# Nanobody substitutions against an actinomycete alpha/beta hydrolase

Target, an alpha/beta hydrolase from Actinomycetes: MVSGNPTIVLVHGAFADGSGFNAVAKRLVADGHPVVAAPNPLRGLAFDAAQVRALLDSIEGPIVLVGHSYGGAVISTAAAGNTKVKALVYLAAFVPETGESAQALVEKFPGSTVGESLKPVPLPDGQVDLYIDPKVFHPHFAADVSAEEAAFYSITQRPATGAALGEPATGPQAWHTIPNYNLISGADRIIPPATQEFMAQRSGAKTQVVEGASHMVFVSRPGAAVGLIETAVREQTSIR

Starting nanobody, numbered sequentially along the chain: EVQLVESGGGLVQAGGSLRLSCVASGISLKHSILAWYRQPPGNERDWVATIMGGGTNYADSVKGRFTVSRDNAKNTLYLQMNSLEPEDTATYYCWDYTNPIWGQGTLVTVSS

Structure prediction before any mutation:
């Protein structure tokens, strides 16, 4: 039994995939951490949380659970009641209370451009996939990432359904009982910094603001993301 | 029971204006991601506009001419259509992506 090396589980948000974590994951692996980039279906909040919970249940030993954007809402539900999850780390993320949806939180403070950036793709079953329109992805989602990298992420993004974005969180939210850490992207046009600050204060998070950072803060400033994750590991999973 | 009911369609000359309404019952539109679609005669449904919170996006063919808006107190979605063209002739539907249901539609005919 190895009590000093928790598994770090990385959960991407809407309009993204696991590739955004490449730099963060490489650094964490190089530092000796087991790392898993969880698939996130982006089909509905309860559904996505259940899929991530199943992954968490399969992992032995302690977990540090990381969520970006909508992935923050997923981890907040998925980790509830899971005693292996020792810390939550939010990266430019939603931190909902029961009854709140990503859509409702985006509207809490002014400044989000997510609504004007959405492009729908109808599905055969009557549902609709929502994308960030590739034409506006860089300035709205990833402004402090190079144009070349942002163009690539716009191509590989995974869409979310309207149900995923509009579904209220149900049941206990894990941040009430699990210590949490929050990296705020200071120039974020998707989740306004004021909204992120509100959620971080409410959840009692240890908070760090990255001035000038876009919604893809973990891509543009991977050192800040790694630093906060490793602080969470050290503080919550070290033997005393 | 969840229902979406469109109204405000009719016959209008090219260059004219119409305002469509979509009234919801059984759900609150406040927390919904909503859209307008249209189905021209003999064709498939085409996306027109989406609204999420205060943010809106439009199909290229209607950008600058159509405006989507929402009145949460009246639980109603609107589509203001200006500078109408014969190509805008279609049955217009509202759609709730969050609670996927179609309304019955309202017919708009634009005469040349």
């Amino acid at each position: 039994m190895v009590s000093g090396n928790p598994t770090i589980v990385l959960v991407h948000g809407a309009f993204a995939d696991g590739s955004g974590f490449n730099a963060v994951a490489k650094r964490l692996v190089a530092d000796g951490h087991p790392v898993v980039a969880a698939p996130n279906p982006l089909r509905g909040l309860a559904f996505d949380a259940a899929q991530v919970r199943a992954l968490l249940d399969s992992i032995e030993g302690p977990i540090v659970l990381v969520g970006h954007s909508y992935g923050g809402a997923v981890i907040s539900t998925a980790a509830a009641g899971n005693t292996k999850v020792k810390a939550l780390v939010y990266l430019a993320a939603f931190v909902p209370e029961t009854g709140e949806s990503a859509q409702a939180l985006v509207e809490k403070f002014p400044g989000s451009t997510v609504g004007e950036s959405l492009k729908p793709v109808p599905l055969p079953d009557g549902q609709v996939d929502l994308y960030i329109d590739p034409k506006v992805f860089h300035p709205h989602f990833a402004a402090d990432v190079s144009a070349e990298e942002a163009a690539f992420y716009s191509i590989t993004q995974r869409p979310a359904t309207g149900a995923a974005l509009g579904e209220p969180a149900t049941g206990p939210q894990a941040w009430h009982t699990i210590p949490n850490y929050n990296l705020i992207s200071g120039a974020d046009r998707i989740i306004p910094p004021a909204t992120q600050e509100f959620m971080a204060q409410r959840s009692g998070a240890k908070t760090q603001v990255v001035e000038g950072a876009s919604h893809m803060v973990f891509v543009s400033r991977p050192g800040a993301a790694v630093g906060l994750i490793e602080t969470a590991v050290r503080e919550q999973t070290s033997i005393r | 029971e969840v229902q979406l009911v469109e109204s405000g369609g009719g016959l209008v000359q090219a260059g004219g204006s119409l305002r469509l309404s979509c009234v919801a019952s059984g759900i609150s539109l406040k927390h919904s991601i909503l859209a307008w679609y249209r189905q021209p005669p003999g064709n498939e449904r085409d996306w027109v506009a989406t609204i999420m919170g205060g943010g809106t996006n439009y199909a290229d063919s209607v950008k600058g001419r159509f405006t989507v808006s929402r009145d949460n107190a009246k639980n109603t979605l609107y589509l203001q259509m200006n500078s109408l063209e014969p190509e805008d002739t279609a049955t217009y539907y509202c759609w709730d992506y969050t609670n996927p249901i179609w309304g019955q539609g309202t017919l708009v005919t634009v005469s040349s």

All structures and binding changes here come from a computer model's assessment of each variant's interface, not from measurement.

## The CDR2 region

Trial 1. What happens when the starting nanobody takes Gly55 to Arg and Thr56 to Tyr?

Result: The variant ranks higher and becomes the template, the best design so far. Where glycine only grazed the target, Arg55 forms a salt bridge with Glu116, hydrogen bonds to the Ser112 backbone and rests against Ser112 and Gly115. Tyr56, like the threonine, makes little contact. The binder's Lys30 and Gly53 also gain backbone hydrogen bonds to target Gln103, so the gain cannot be assigned to one contact.

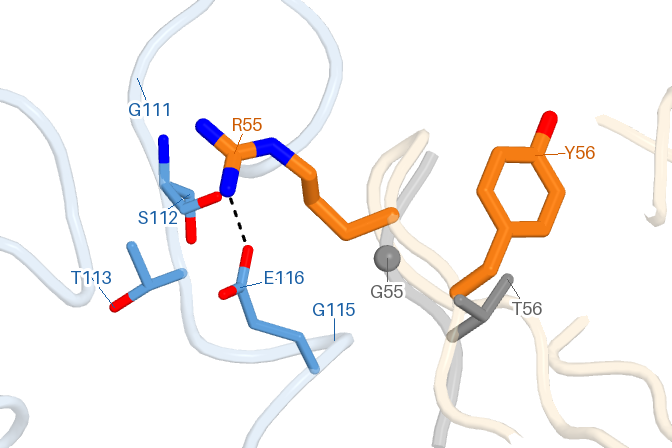
Gly55 to Arg and Thr56 to Tyr near target Ser112, Gly115 and Glu116, with old side chains gray, new ones orange and target residues blue. In every panel, a dashed line is a polar contact in that particular model; a bond that most other predictions lack is treated as absent in the text.

Trial 2. How does the template fare with Thr50 to Leu and Arg55 to Gly?

Result: This pair outperforms the template in silico and is carried forward, along with Tyr56. Thr50 hardly reached target Pro120, whereas Leu50 packs against both Pro120 and Val128. A larger nonpolar side chain plausibly suits this hydrophobic strand surface. The salt bridge to Glu116 leaves with the arginine and is evidently dispensable.

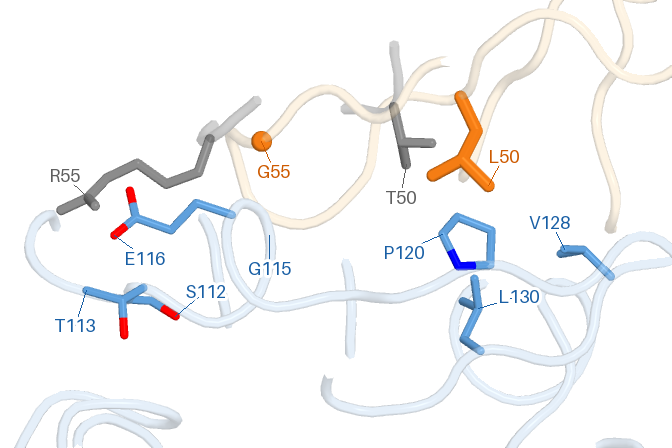
Thr50 to Leu and Arg55 to Gly, with target Glu116, Pro120 and Val128.

Trial 3. What follows from Leu50 to Ile with Gly53 to Asp?

Result: The design ranks far lower, so the template stays. No reliable binding pose emerges. In the template, the Gly53 backbone hydrogen bonds to target Gln103 and Glu107, and aspartate could bring both crowding and charge repulsion there. Isoleucine's branching might also fit less well against target Pro120 and Val128.

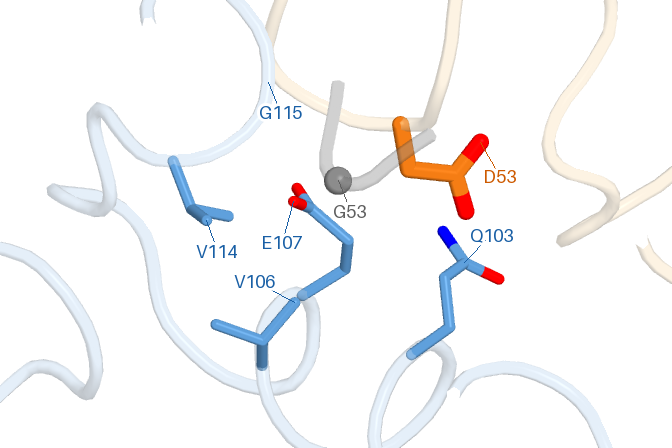
Gly53 to Asp near target Gln103 and Glu107.

Trial 4. What about Leu50 to Met and Gly54 to Lys?

Result: Together they rank higher, and both enter the template. Met50 keeps the contact with target Pro120 and trades Val128 for Leu130. Position 54 gives up a backbone hydrogen bond to target Glu107, and its new lysine lies against Glu116, where a positive charge may be welcome. The binder's His31 now packs against Glu107 and hydrogen bonds to it.

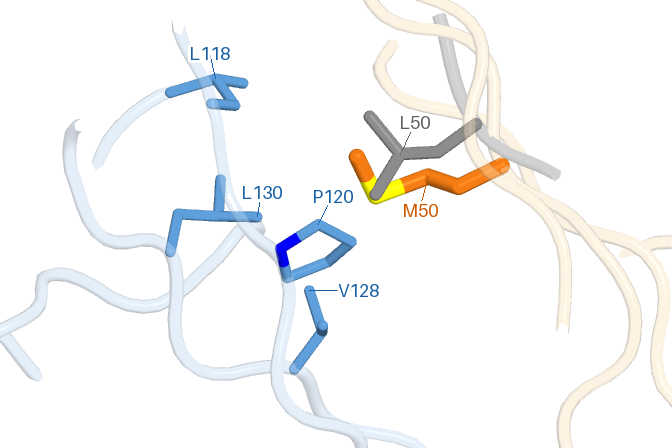
Leu50 to Met beside target Pro120, Val128 and Leu130.

## CDR1 and the neighbouring loops

Trial 5. How do Lys30 to Arg and Met50 to Leu compare with the template?

Result: They rank about level with it, and neither is kept. Both lysine and arginine at position 30 only brush the target. Leu50 contacts target Val128 in place of Pro120 and Leu130, while the binder's His31 loses its hold on Glu107. Either nonpolar side chain appears workable at position 50.

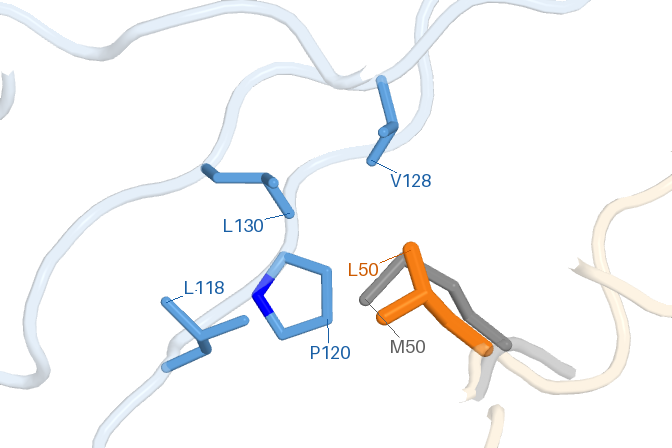
Met50 to Leu among target Leu118, Pro120, Val128 and Leu130.

Trial 6. What comes of Ile33 to Arg with Tyr97 to Phe?

Result: The variant underperforms badly in silico and is dropped. The model cannot place it with confidence. In the template, Ile33 sits against target Gln103, Gly162 and Leu165, and Tyr97 covers Gly126, Gln127, Val128 and Gly162. A long, charged arginine may not fit the first site, though losing the tyrosine hydroxyl could also matter.

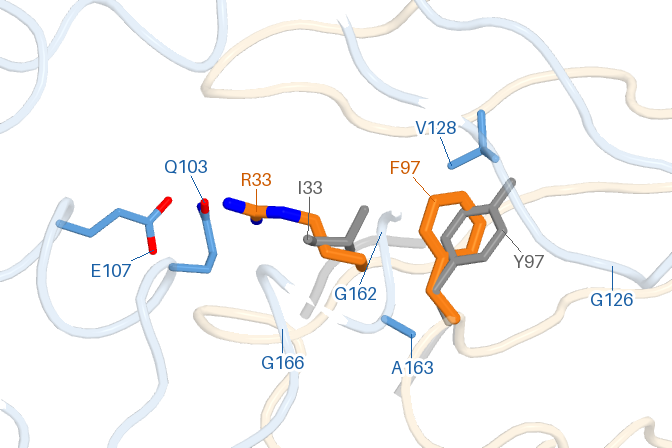
Ile33 to Arg and Tyr97 to Phe laid onto the template's pose, near target Gln103, Val128 and Gly162.

Trial 7. Where do Met52 to Gln and Gly53 to Ala leave the design?

Result: It ranks much lower, and the template stands. The predicted pose is too uncertain to read contacts from. Met52 had packed against target Gln103 and Leu118, and a polar amide may be a poor partner for that leucine. Alanine might also crowd the nearby target helix or restrict a loop shape that glycine allows.

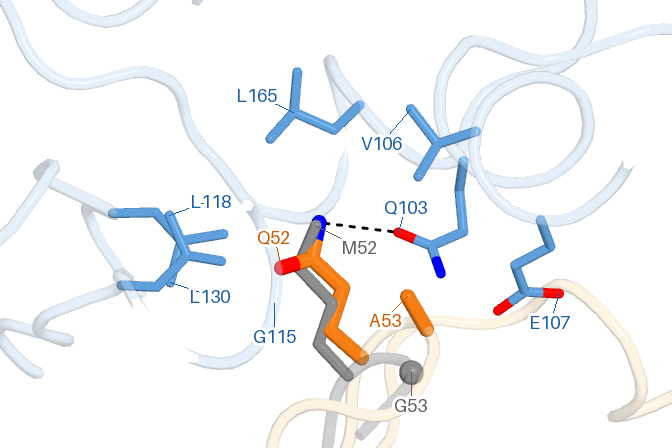
Met52 to Gln and Gly53 to Ala near target Gln103, Glu107 and Leu118.

Trial 8. What is the effect of Lys30 to Leu and Asn57 to Ile?

Result: The ranking falls far lower, and both are discarded. Leu30 remains peripheral, while Ile57 keeps asparagine's contact with target Pro120 and adds Leu118. However, the binder's Met50 loses Pro120 and His31 loses Glu107. Extra hydrophobic contact at one spot may come at its neighbours' expense.

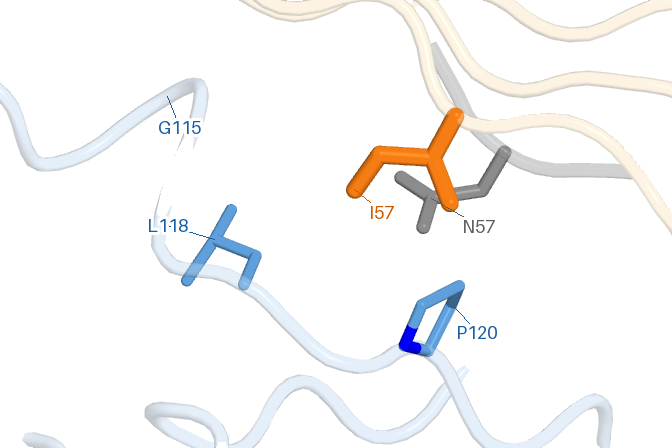
Asn57 to Ile beside target Leu118 and Pro120.

## The CDR3 loop

Trial 9. How does the design respond to Tyr97 to Phe and Thr98 to Arg?

Result: It underperforms by a wide margin in silico, leaving the template unchanged. Phe97 retains target Val128 and Gly162 but loses Gly126 and Gln127. Thr98 had packed against target Gly166 and hydrogen bonded to its backbone, whereas Arg98 touches Pro168 instead. A new hydrogen bond from the binder's Tyr37 to the Gly126 backbone apparently cannot compensate.

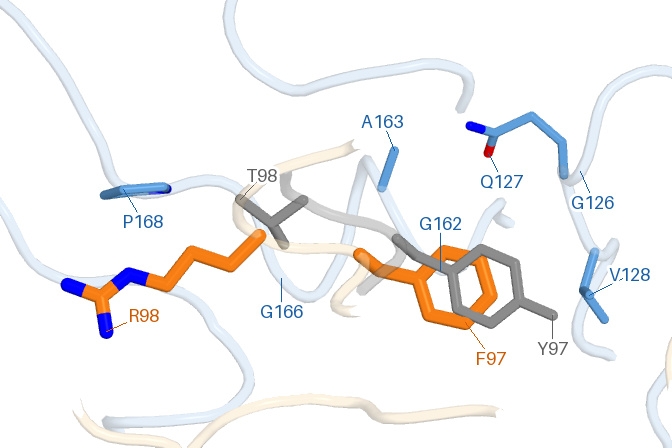
Tyr97 to Phe and Thr98 to Arg, with target Gly126, Val128, Gly166 and Pro168.

## Across the binding loops

Trial 10. What happens with Lys30 to Arg and Gly55 to Arg?

Result: The pair ranks far lower and is not adopted. Arg30 makes no lasting target contact. Arg55 again bridges to target Glu116 and hydrogen bonds to the Ser112 backbone, but the binder's His31, Met50 and Tyr97 lose packing against Glu107, Pro120 and Gly126, respectively. Arg55 accompanied a gain in trial 1, so its value may depend on its surroundings, which now include Lys54.

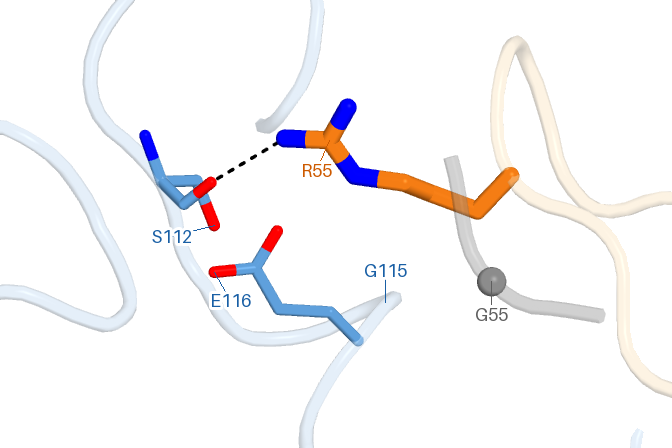
Gly55 to Arg near target Ser112, Gly115 and Glu116.

Trial 11. How does Lys30 to Arg fare alongside Ile33 to Tyr?

Result: This design greatly underperforms in silico, so the template remains. Arg30 only skims target Glu107. Tyr33 keeps target Gln103 and Leu165 and swaps Gly162 for Leu130, while the binder's His31, Tyr37 and Thr98 all lose packing. The bulky ring may hold the surfaces apart.

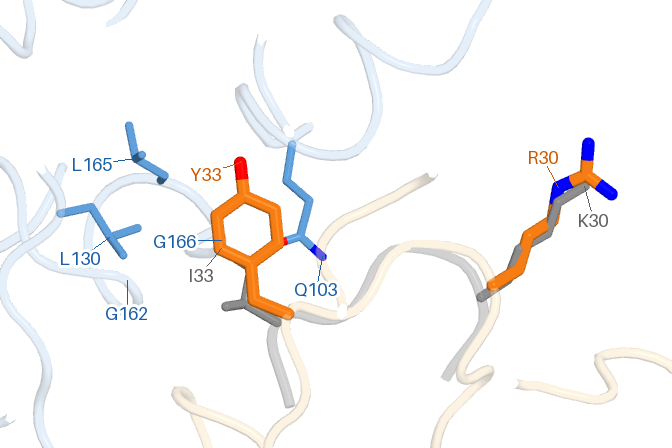
Ile33 to Tyr and Lys30 to Arg, with target Gln103, Leu130, Gly162 and Leu165.

Trial 12. What do Met52 to Leu and Tyr97 to Leu do?

Result: They rank much lower and are set aside. The nanobody shifts on the target. Leu52 keeps target Gln103 but exchanges Leu118 for Gly115. Leu97 gains a backbone hydrogen bond with target Ala163, yet retains only Val128 from tyrosine's broad footprint. CDR2 picks up other contacts, but the binder's His31 leaves Ala104 and Glu107. Shape seems to matter here as well as hydrophobicity.

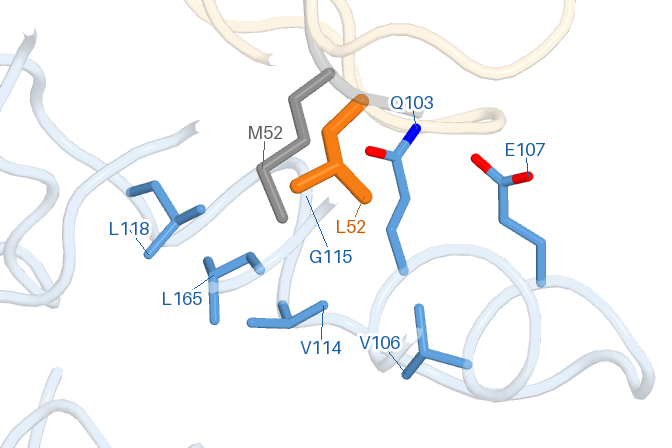
Met52 to Leu among target Gln103, Gly115 and Leu118.

Trial 13. What follows from Met50 to Arg with Gly55 to Ala?

Result: The variant ranks far lower and is not retained. It finds no dependable pose. Arginine would put a charge where methionine met the nonpolar target residues Pro120 and Leu130, a plausible cause, although alanine could also disturb the CDR2 turn.

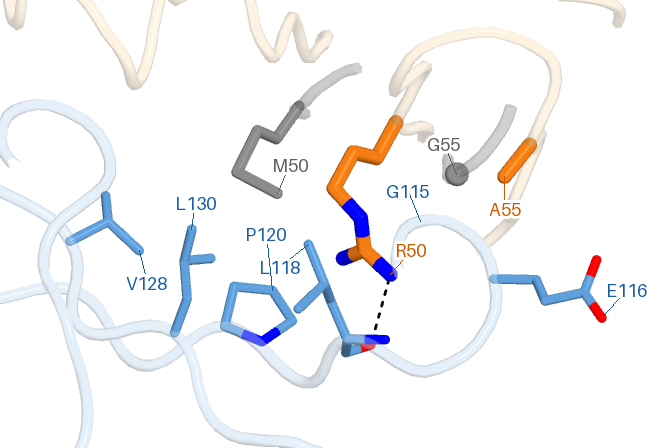
Met50 to Arg and Gly55 to Ala, with target Glu116, Pro120 and Leu130.

Trial 14. And what of Lys30 to Arg with Lys54 to Gly?

Result: The pair underperforms in silico, and the template holds. Arg30 stays marginal, and position 54 loses its contact with target Glu116. The binder's Arg70 gains a salt bridge to Glu107, but His31 stops packing there. Since Arg30 was tolerated in trial 5, losing Lys54 is the likelier cause, though this change is never tested alone.

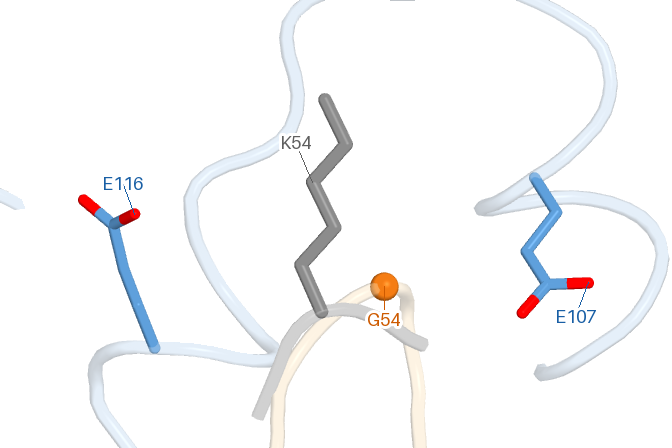
Lys54 to Gly near target Glu107 and Glu116.

## The whole interface

The best design is the one from trial 4, carrying Thr50 to Met, Gly54 to Lys and Thr56 to Tyr. It ranks far higher than the start, and its interface is predicted with confidence.

Final nanobody: EVQLVESGGGLVQAGGSLRLSCVASGISLKHSILAWYRQPPGNERDWVAMIMGKGYNYADSVKGRFTVSRDNAKNTLYLQMNSLEPEDTATYYCWDYTNPIWGQGTLVTVSS

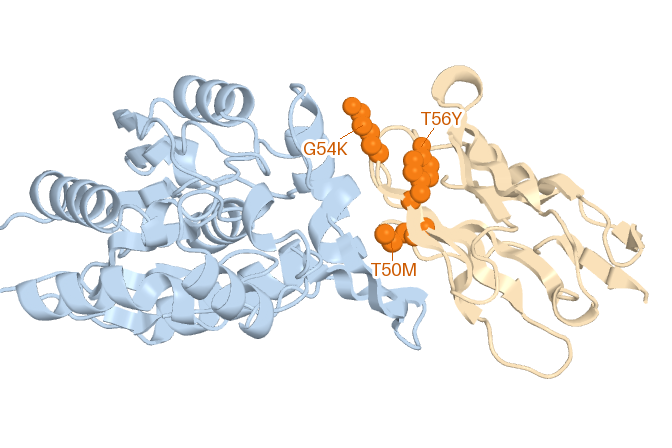
The final complex, with the target pale blue, the binder pale orange and side chains that differ from the start as orange spheres.

The predictions favor nonpolar cover for the target's strand residues Leu118, Pro120, Val128 and Leu130. The binder supplies it with Met or Leu at position 50, Met52, Trp47 and Tyr97, with Asn57 also resting on Pro120. A compact Ile33 suits the target's Gly162 and Leu165, while the binder's Trp95 and Thr98 hydrogen bond to the backbones of Gly126 and Gly166. On the acidic side, the predictions favor binder His31 at Glu107 and Lys54 near Glu116, with glycine kept at binder positions 53 and 55.

Because every trial pairs two substitutions, the cautions are inferences. The predictions disfavor arginine at binder positions 33, 50 and 98, a bulky ring at 33, isoleucine at 57 and replacement of Met52 or Tyr97. They also argue against adding a salt bridge or hydrophobic contact at the cost of the surrounding fit.